# Fitting a minibinder to an Enterococcus maltogenic amylase domain

A phenylalanine sits on a loop of our target, the Maltogenic Amylase C-terminal domain-containing protein from Enterococcus. Two helices of a 74-residue minibinder meet at its ring. Every structure here is modeled, and every verdict on binding is a prediction rather than a measurement.

Target: MPVGNTEEINVEAALAAQNSLFYTYQKLIELRKELPVIVYGKYQVIETEEPNVLAYLRSLKKQKILVVVNFSDQKTTFPIGKYRVKQVLIQNYKKKITNNLLPYEAFSALIY

Starting binder: SSKEKIKKLMKKFAKSVKKLLKAKASSSSSSSSEQLARMMIELGIQLKKLAEKLKEEDEEAAAAIIMAIIAAIQ

In silico complex, binder last:
């Protein structure tokens, strides 16, 4: 059953993680309905100096989405200043998007 | 170790995602829809293995990594 502070905290963390993933999936479904670029947009891979960073664009007409993922357990960088962020769509950390990527940091954003 | 397995799985997954994205970026349709479907199935298998290993580490870290993967393959 419930359980001391450590076990109760672990149960709450597990439920929060499941809810966060569930809400992220639902957010993606809603975004696909609202943004044709997510469904029909062309793909363009962005070359990065950092080998463990994946970056690409989705574009359709004037709509552009930037996706950036750090696939490593080490901090790294991505030059976000080359882009003008209009709206962050998905992000897995609660932080401002900067050149510094935390381990496994990922986000997607509409850009101008 | 479990962390080393996660690192290996993440490297393999990143390579597979890059291949998929490059195939989708090709305007010449060098990949058939069957080839794209097989790539998606393979990614799903890799994702399942990765998710199982991630649950052994930390639920918050697992959620962050899984969200990163979902964002990468949308």
């Amino acid at each position: 059953m419930p359980v001391g502070n450590t076990e109760e905290i672990n149960v709450e963390a597990a439920l929060a993680a499941q809810n966060s993933l569930f809400y992220t999936y639902q957010k993606l479904i809603e975004l696909r309905k609202e943004l044709p670029v997510i469904v029909y947009g062309k793909y363009q891979v962005i070359e990065t100096e950092e080998p463990n960073v994946l970056a690409y664009l989705r574009s359709l007409k004037k709509q552009k989405i930037l996706v950036v993922v750090n696939f490593s357990d080490q901090k790294t960088t991505f030059p976000i200043g080359k882009y003008r962020v209009k709206q962050v769509l998905i992000q897995n950390y609660k932080k401002k998007i900067t050149n510094n990527l935390l381990p496994y940091e990922a986000f997607s954003a509409l850009i101008y | 170790s479990s962390k080393e397995k996660i690192k290996k799985l993440m490297k393999k997954f990143a390579k597979s995602v890059k291949k998929l994205l490059k195939a989708k970026a090709s305007s010449s349709s060098s990949s058939s829809s069957e080839q794209l479907a097989r790539m998606m199935i393979e990614l799903g298998i890799q994702l399942k293995k990765l998710a199982e290993k991630l649950k052994e580490e930390d639920e918050e870290a697992a959620a962050a990594i899984i969200m990163a993967i979902i964002a990468a393959i949308q």

That ring is the target's F71. Binder helix 1 runs past it onto strands carrying Y43, V45 and L54, while helix 3 reaches the target's N92 loop and the helix bearing L21 and L28. Each mutant is built on and compared with the template, the best design so far.

## 1. E56D/A63K

E56D/A63K: predicted binding improves over the starting design. Neither binder position, 56 in helix 2 or 63 in helix 3, holds a steady target contact before or after. The pose shifts, but the contacts don't explain the gain. Both swaps enter the template.

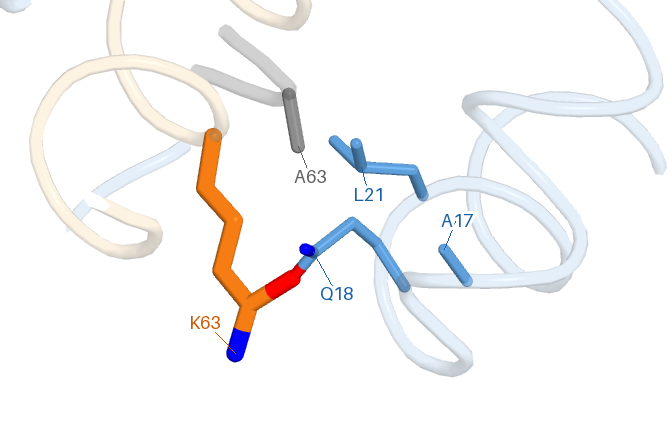
A63K near target A17, Q18 and L21, with the old side chain gray, the new one orange and target residues blue. These views use one predicted model apiece and draw its polar contacts as dashes; the text counts only contacts that most of the models share.

## 2. L21E/A72R

With L21E/A72R, the modeled complex seems far more loosely bound. No reliable pose emerges. In the template, the binder's L21 on helix 1 nestles against target Y43, L54 and Y56, while its A72 has no steady partner. Burying glutamate in that greasy patch is probably costly, though the bulky arginine may share the blame.

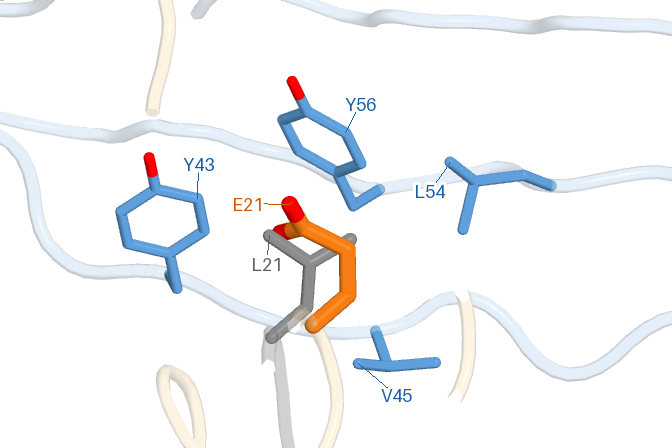
L21E with target Y43, V45, L54 and Y56.

## 3. A71L

Once A71L is introduced, the predicted interaction strengthens. This helix 3 alanine rests on target V69. Leucine instead reaches I90, A106 and F107, and its backbone hydrogen-bonds to Y56. The longer side chain plausibly fills hydrophobic space that a methyl group leaves empty.

The pose shifts too: binder K48 and I70 engage target Y25, while hydrogen bonds to target Y43 and S108 disappear. A71L is carried forward.

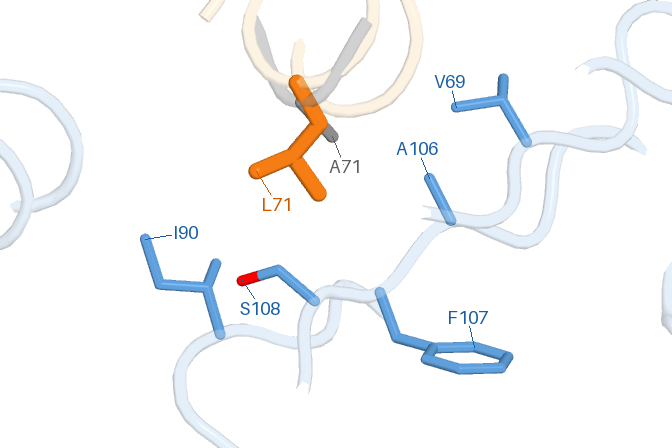
A71L with target V69, I90, A106, F107 and S108.

## 4. A14N/A25L

Predicted binding, given A14N/A25L, drops. On helix 1, N14 keeps alanine's contact with target F71 and adds a hydrogen bond to the P51 backbone. L25 stays on target Y43 and adds Q44. However, binder L21 trades target L54 for V45, so the larger residues may nudge the helix out of its seat.

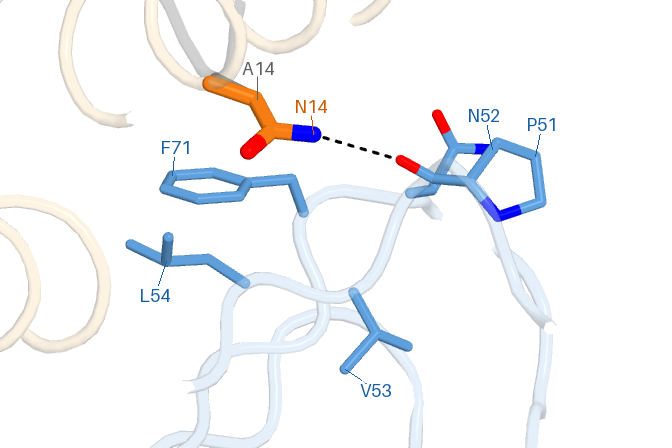
A14N with target P51, N52, V53, L54 and F71.

## 5. F13H/A25M

What F13H/A25M does to predicted binding is weaken it sharply. The model cannot place this binder with confidence. In the template, F13 leans on target F71 and A25 on target Y43. Histidine may be too polar a partner for the ring, or methionine too long for its spot.

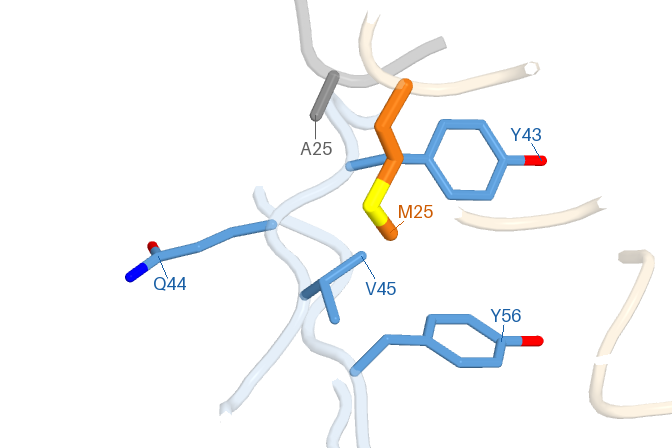
A25M laid onto the template's pose, with target Y43, Q44, V45 and Y56.

## 6. K48P

K48P appears to impair modeled binding. The helix 2 lysine hydrogen-bonds to target Y25, whereas proline makes no lasting contact. Proline also lacks the backbone NH that a helix relies on, so distortion may add to the cost of the missing bond.

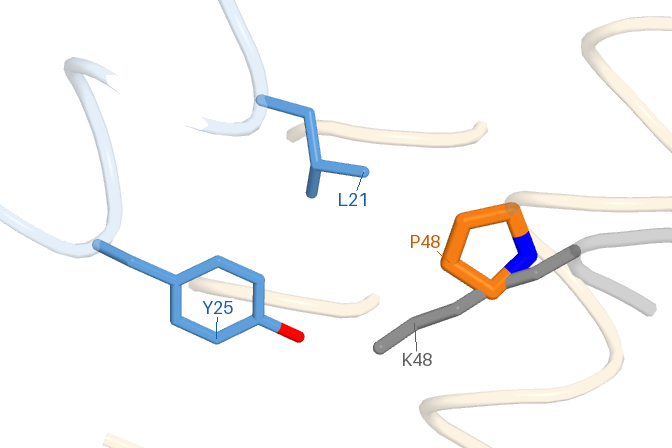
K48P with target L21 and Y25.

## 7. K18E/A64S

K18E/A64S: predicted binding deteriorates steeply versus the template. Binder K18 lies against target L54 and hydrogen-bonds to the backbones of P51 and V53. Glutamate gives this up and brings a negative charge close to target E47, which also loses its salt bridge to binder K22. S64 preserves alanine's contacts with target N92 and Y93, making the charge reversal the likelier culprit.

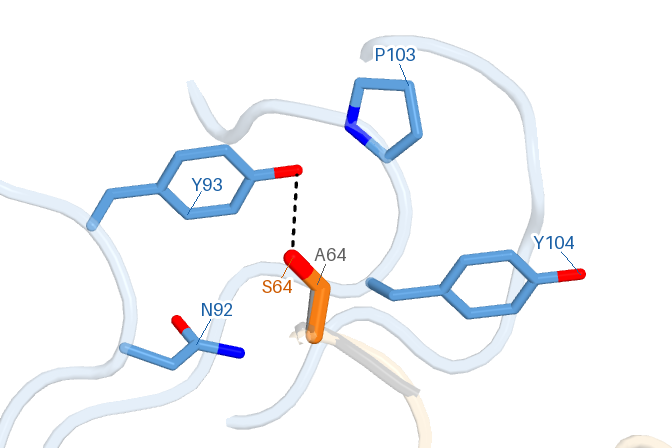
A64S with target N92, Y93, P103 and Y104.

## 8. L21A/Q74R

With L21A/Q74R, the modeled complex seems more loosely bound. Shortened to alanine, binder position 21 only grazes target Y43, V45 and L54. At the binder's tip, glutamine rests on target L28. Arginine instead hydrogen-bonds to the I38 backbone but sits near the positive R32 and R58. Lost packing and repulsion could both contribute.

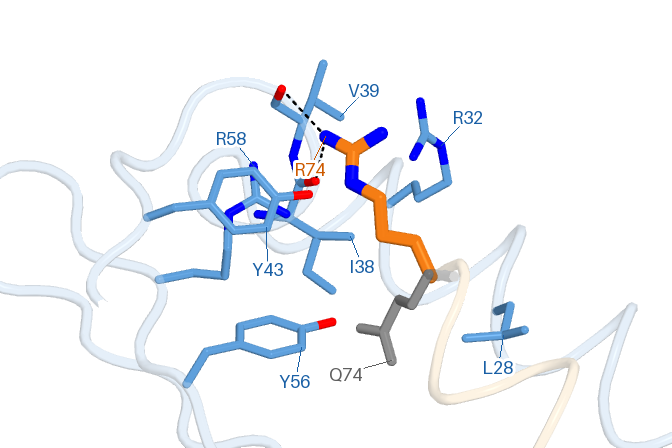
Q74R with target L28, R32, I38, V39, Y43, Y56 and R58.

## 9. L71A/A72L

Once L71A/A72L is introduced, the predicted interaction weakens. Moving the leucine one step along helix 3 vacates the pocket at target I90, A106 and F107, leaving A71 on V69. L72 finds no steady partner, where alanine touched target F71. The pose shifts, pulling binder M10 off that ring and bringing binder E60 near the like-charged target D73. Leucine's exact placement seems to matter.

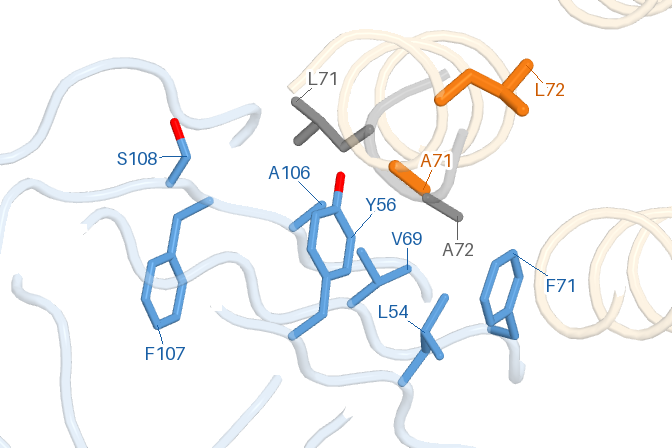
L71A/A72L with target L54, Y56, V69, F71, A106, F107 and S108.

## 10. A14K/A64L

Predicted binding, given A14K/A64L, rises substantially. K14 keeps the contact with target F71, extends along N52 and hydrogen-bonds to the P51 backbone. Binder K18 relinquishes its own bond to P51 and forms a salt bridge with target E47. Asparagine at 14 also reached P51, so that bond alone is unlikely to explain the gain.

On helix 3, L64 retains alanine's backbone hydrogen bond to target N92 and its contact with Y93, and now packs against N92 too. Both swaps join the template.

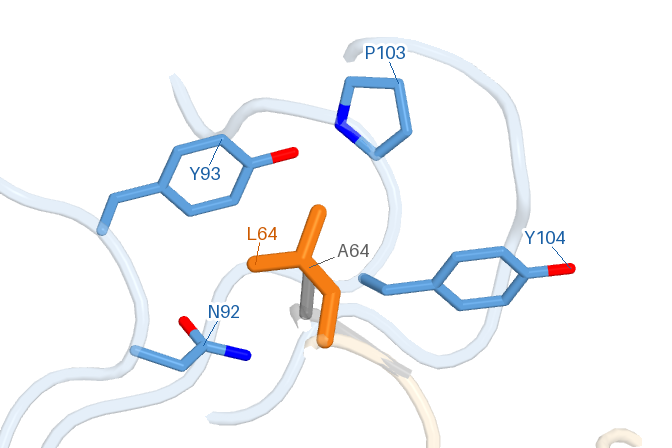
A64L with target N92, Y93, P103 and Y104.

## 11. E60Q

What E60Q does to predicted binding is weaken it severely. Neither residue at this helix 3 position steadily touches the target, so the contacts offer no explanation.

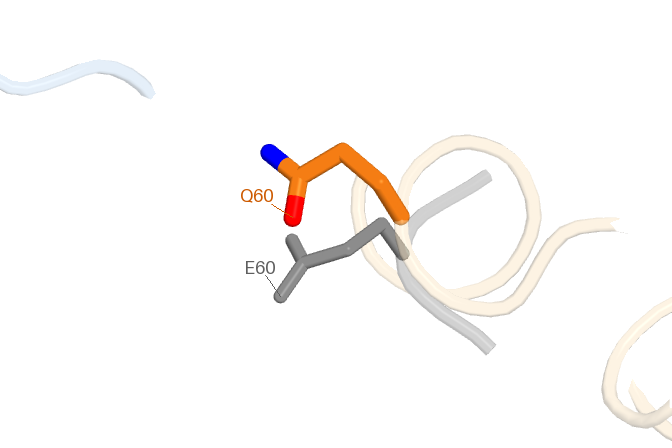
E60Q, with no target residue close enough to draw.

## 12. I66T

I66T appears to impair modeled binding. Both side chains on helix 3 touch the target's L21. Threonine is smaller and carries a hydroxyl, so it probably covers that leucine less well.

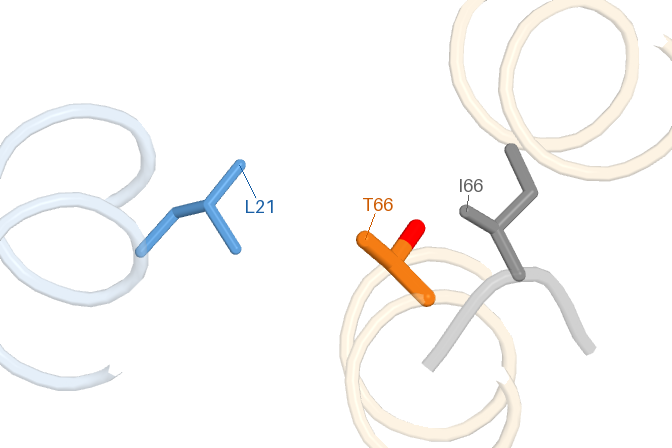
I66T with target L21.

## 13. L64A

L64A: predicted binding deteriorates versus the template. Alanine keeps the backbone hydrogen bond to target N92 and the contact with Y93, but no longer packs against N92. This reversal isolates one swap from mutant 10 and shows that the leucine contributes, probably by covering more of the loop.

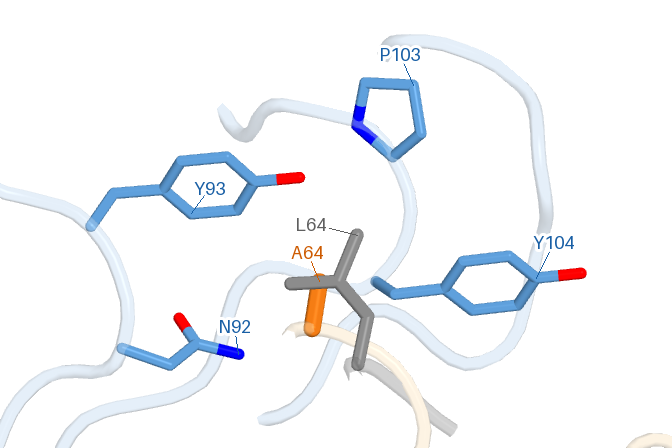
L64A with target N92, Y93, P103 and Y104.

## 14. A62I

With A62I, the modeled complex seems much more loosely bound. Alanine has no steady partner, while isoleucine reaches target A17. Further along helix 3, M67 loses target T24, I70 picks up target L21 and T24, and L71 regains target F107. The new contacts don't account for the loss, though the branched side chain may disturb how the helix sits.

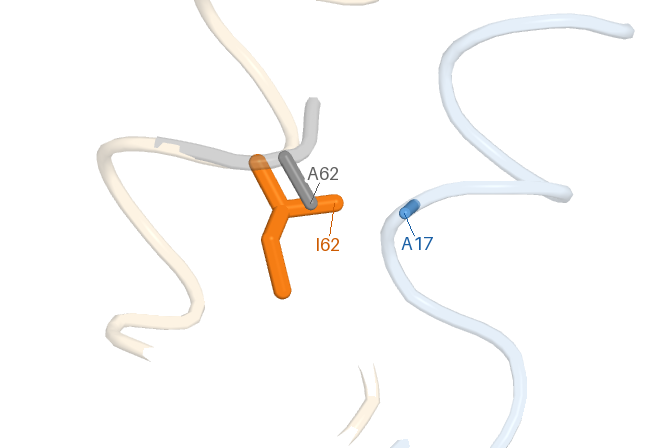
A62I with target A17.

## 15. V17H/Q74N

Once V17H/Q74N is introduced, the predicted interaction weakens greatly. On helix 1, H17 keeps valine's contact with target L54 and adds Y56. N74 rests on target L28, as glutamine does. A bulky, polar ring may suit the L54 patch poorly, but the two swaps cannot be separated.

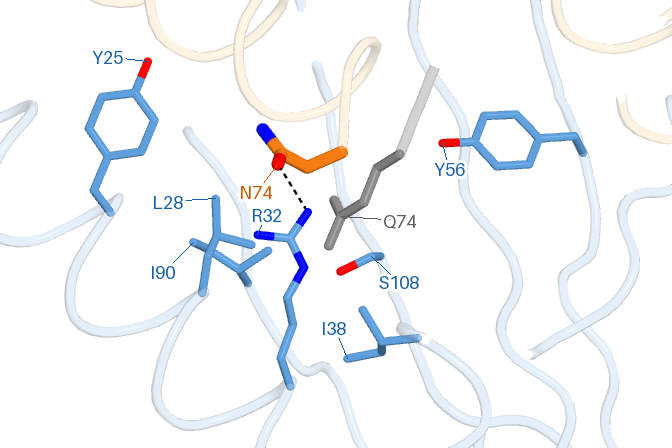
Q74N with target Y25, L28, R32, I38, Y56, I90 and S108.

## 16. A72K

Predicted binding, given A72K, drops sharply. The binder's alanine tucks against target F71, with its backbone hydrogen-bonded to Y56. Lysine loses both and bonds to target Y25 in a shifted pose. Binder A25 also leaves target Y43, and L64 loses its bond to target N92. Position 72 seems short of room, consistent with the mutants carrying arginine or leucine there.

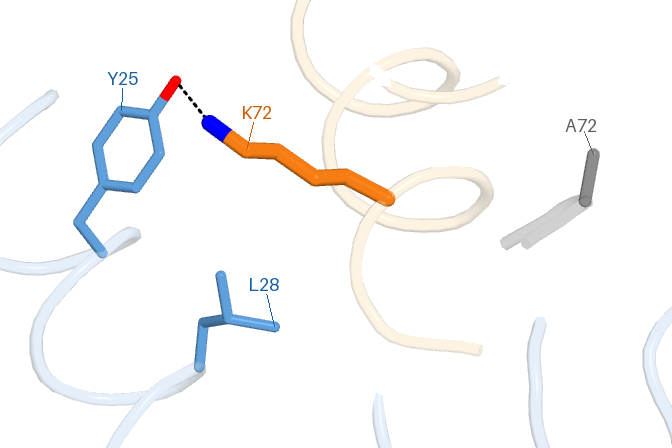
A72K with target Y25 and L28, the old binder laid onto the new pose.

## What this target wants

The best design is mutant 10, carrying A14K/E56D/A63K/A64L/A71L. It has a confidently modeled interface and is predicted to bind far better than the start.

Final binder: SSKEKIKKLMKKFKKSVKKLLKAKASSSSSSSSEQLARMMIELGIQLKKLAEKLKDEDEEAAKLIIMAIILAIQ

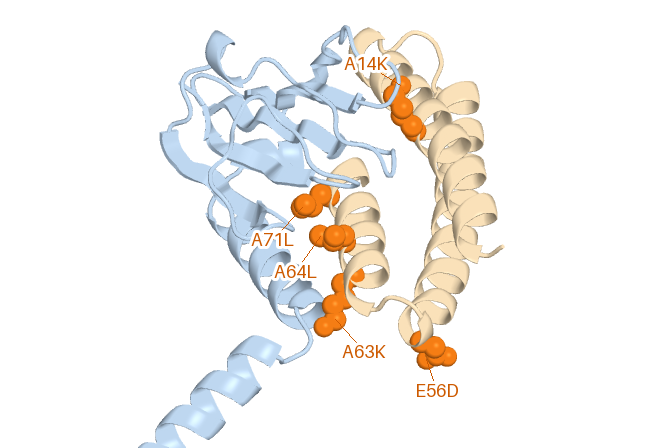
The final complex, with the target pale blue, the binder pale orange and side chains that differ from the start as orange spheres.

On helix 3, the predictions favor well-placed hydrophobic side chains: L71 against target I90 and A106, L64 on the target's N92 and Y93, and I66 on its L21. Binder position 72 does best as a small residue beside target F71.

On helix 1, they favor keeping M10 and F13 around target F71, V17 and L21 on the L54 patch, and a small A25 against Y43, although the evidence comes from contacts and paired swaps. Lysines suit the edges, with binder K14 reaching target P51, K18 and K22 pairing with E47, K7 with D73, and helix 2's K48 worth keeping.

The predictions disfavor proline at 48, extra bulk at 62 or 72, and neutralizing E60. They also hint against polar residues on the hydrophobic patches, acids near target E47 and bases near target R32 and R58. A new contact is most promising when the rest of the binder can stay comfortably seated.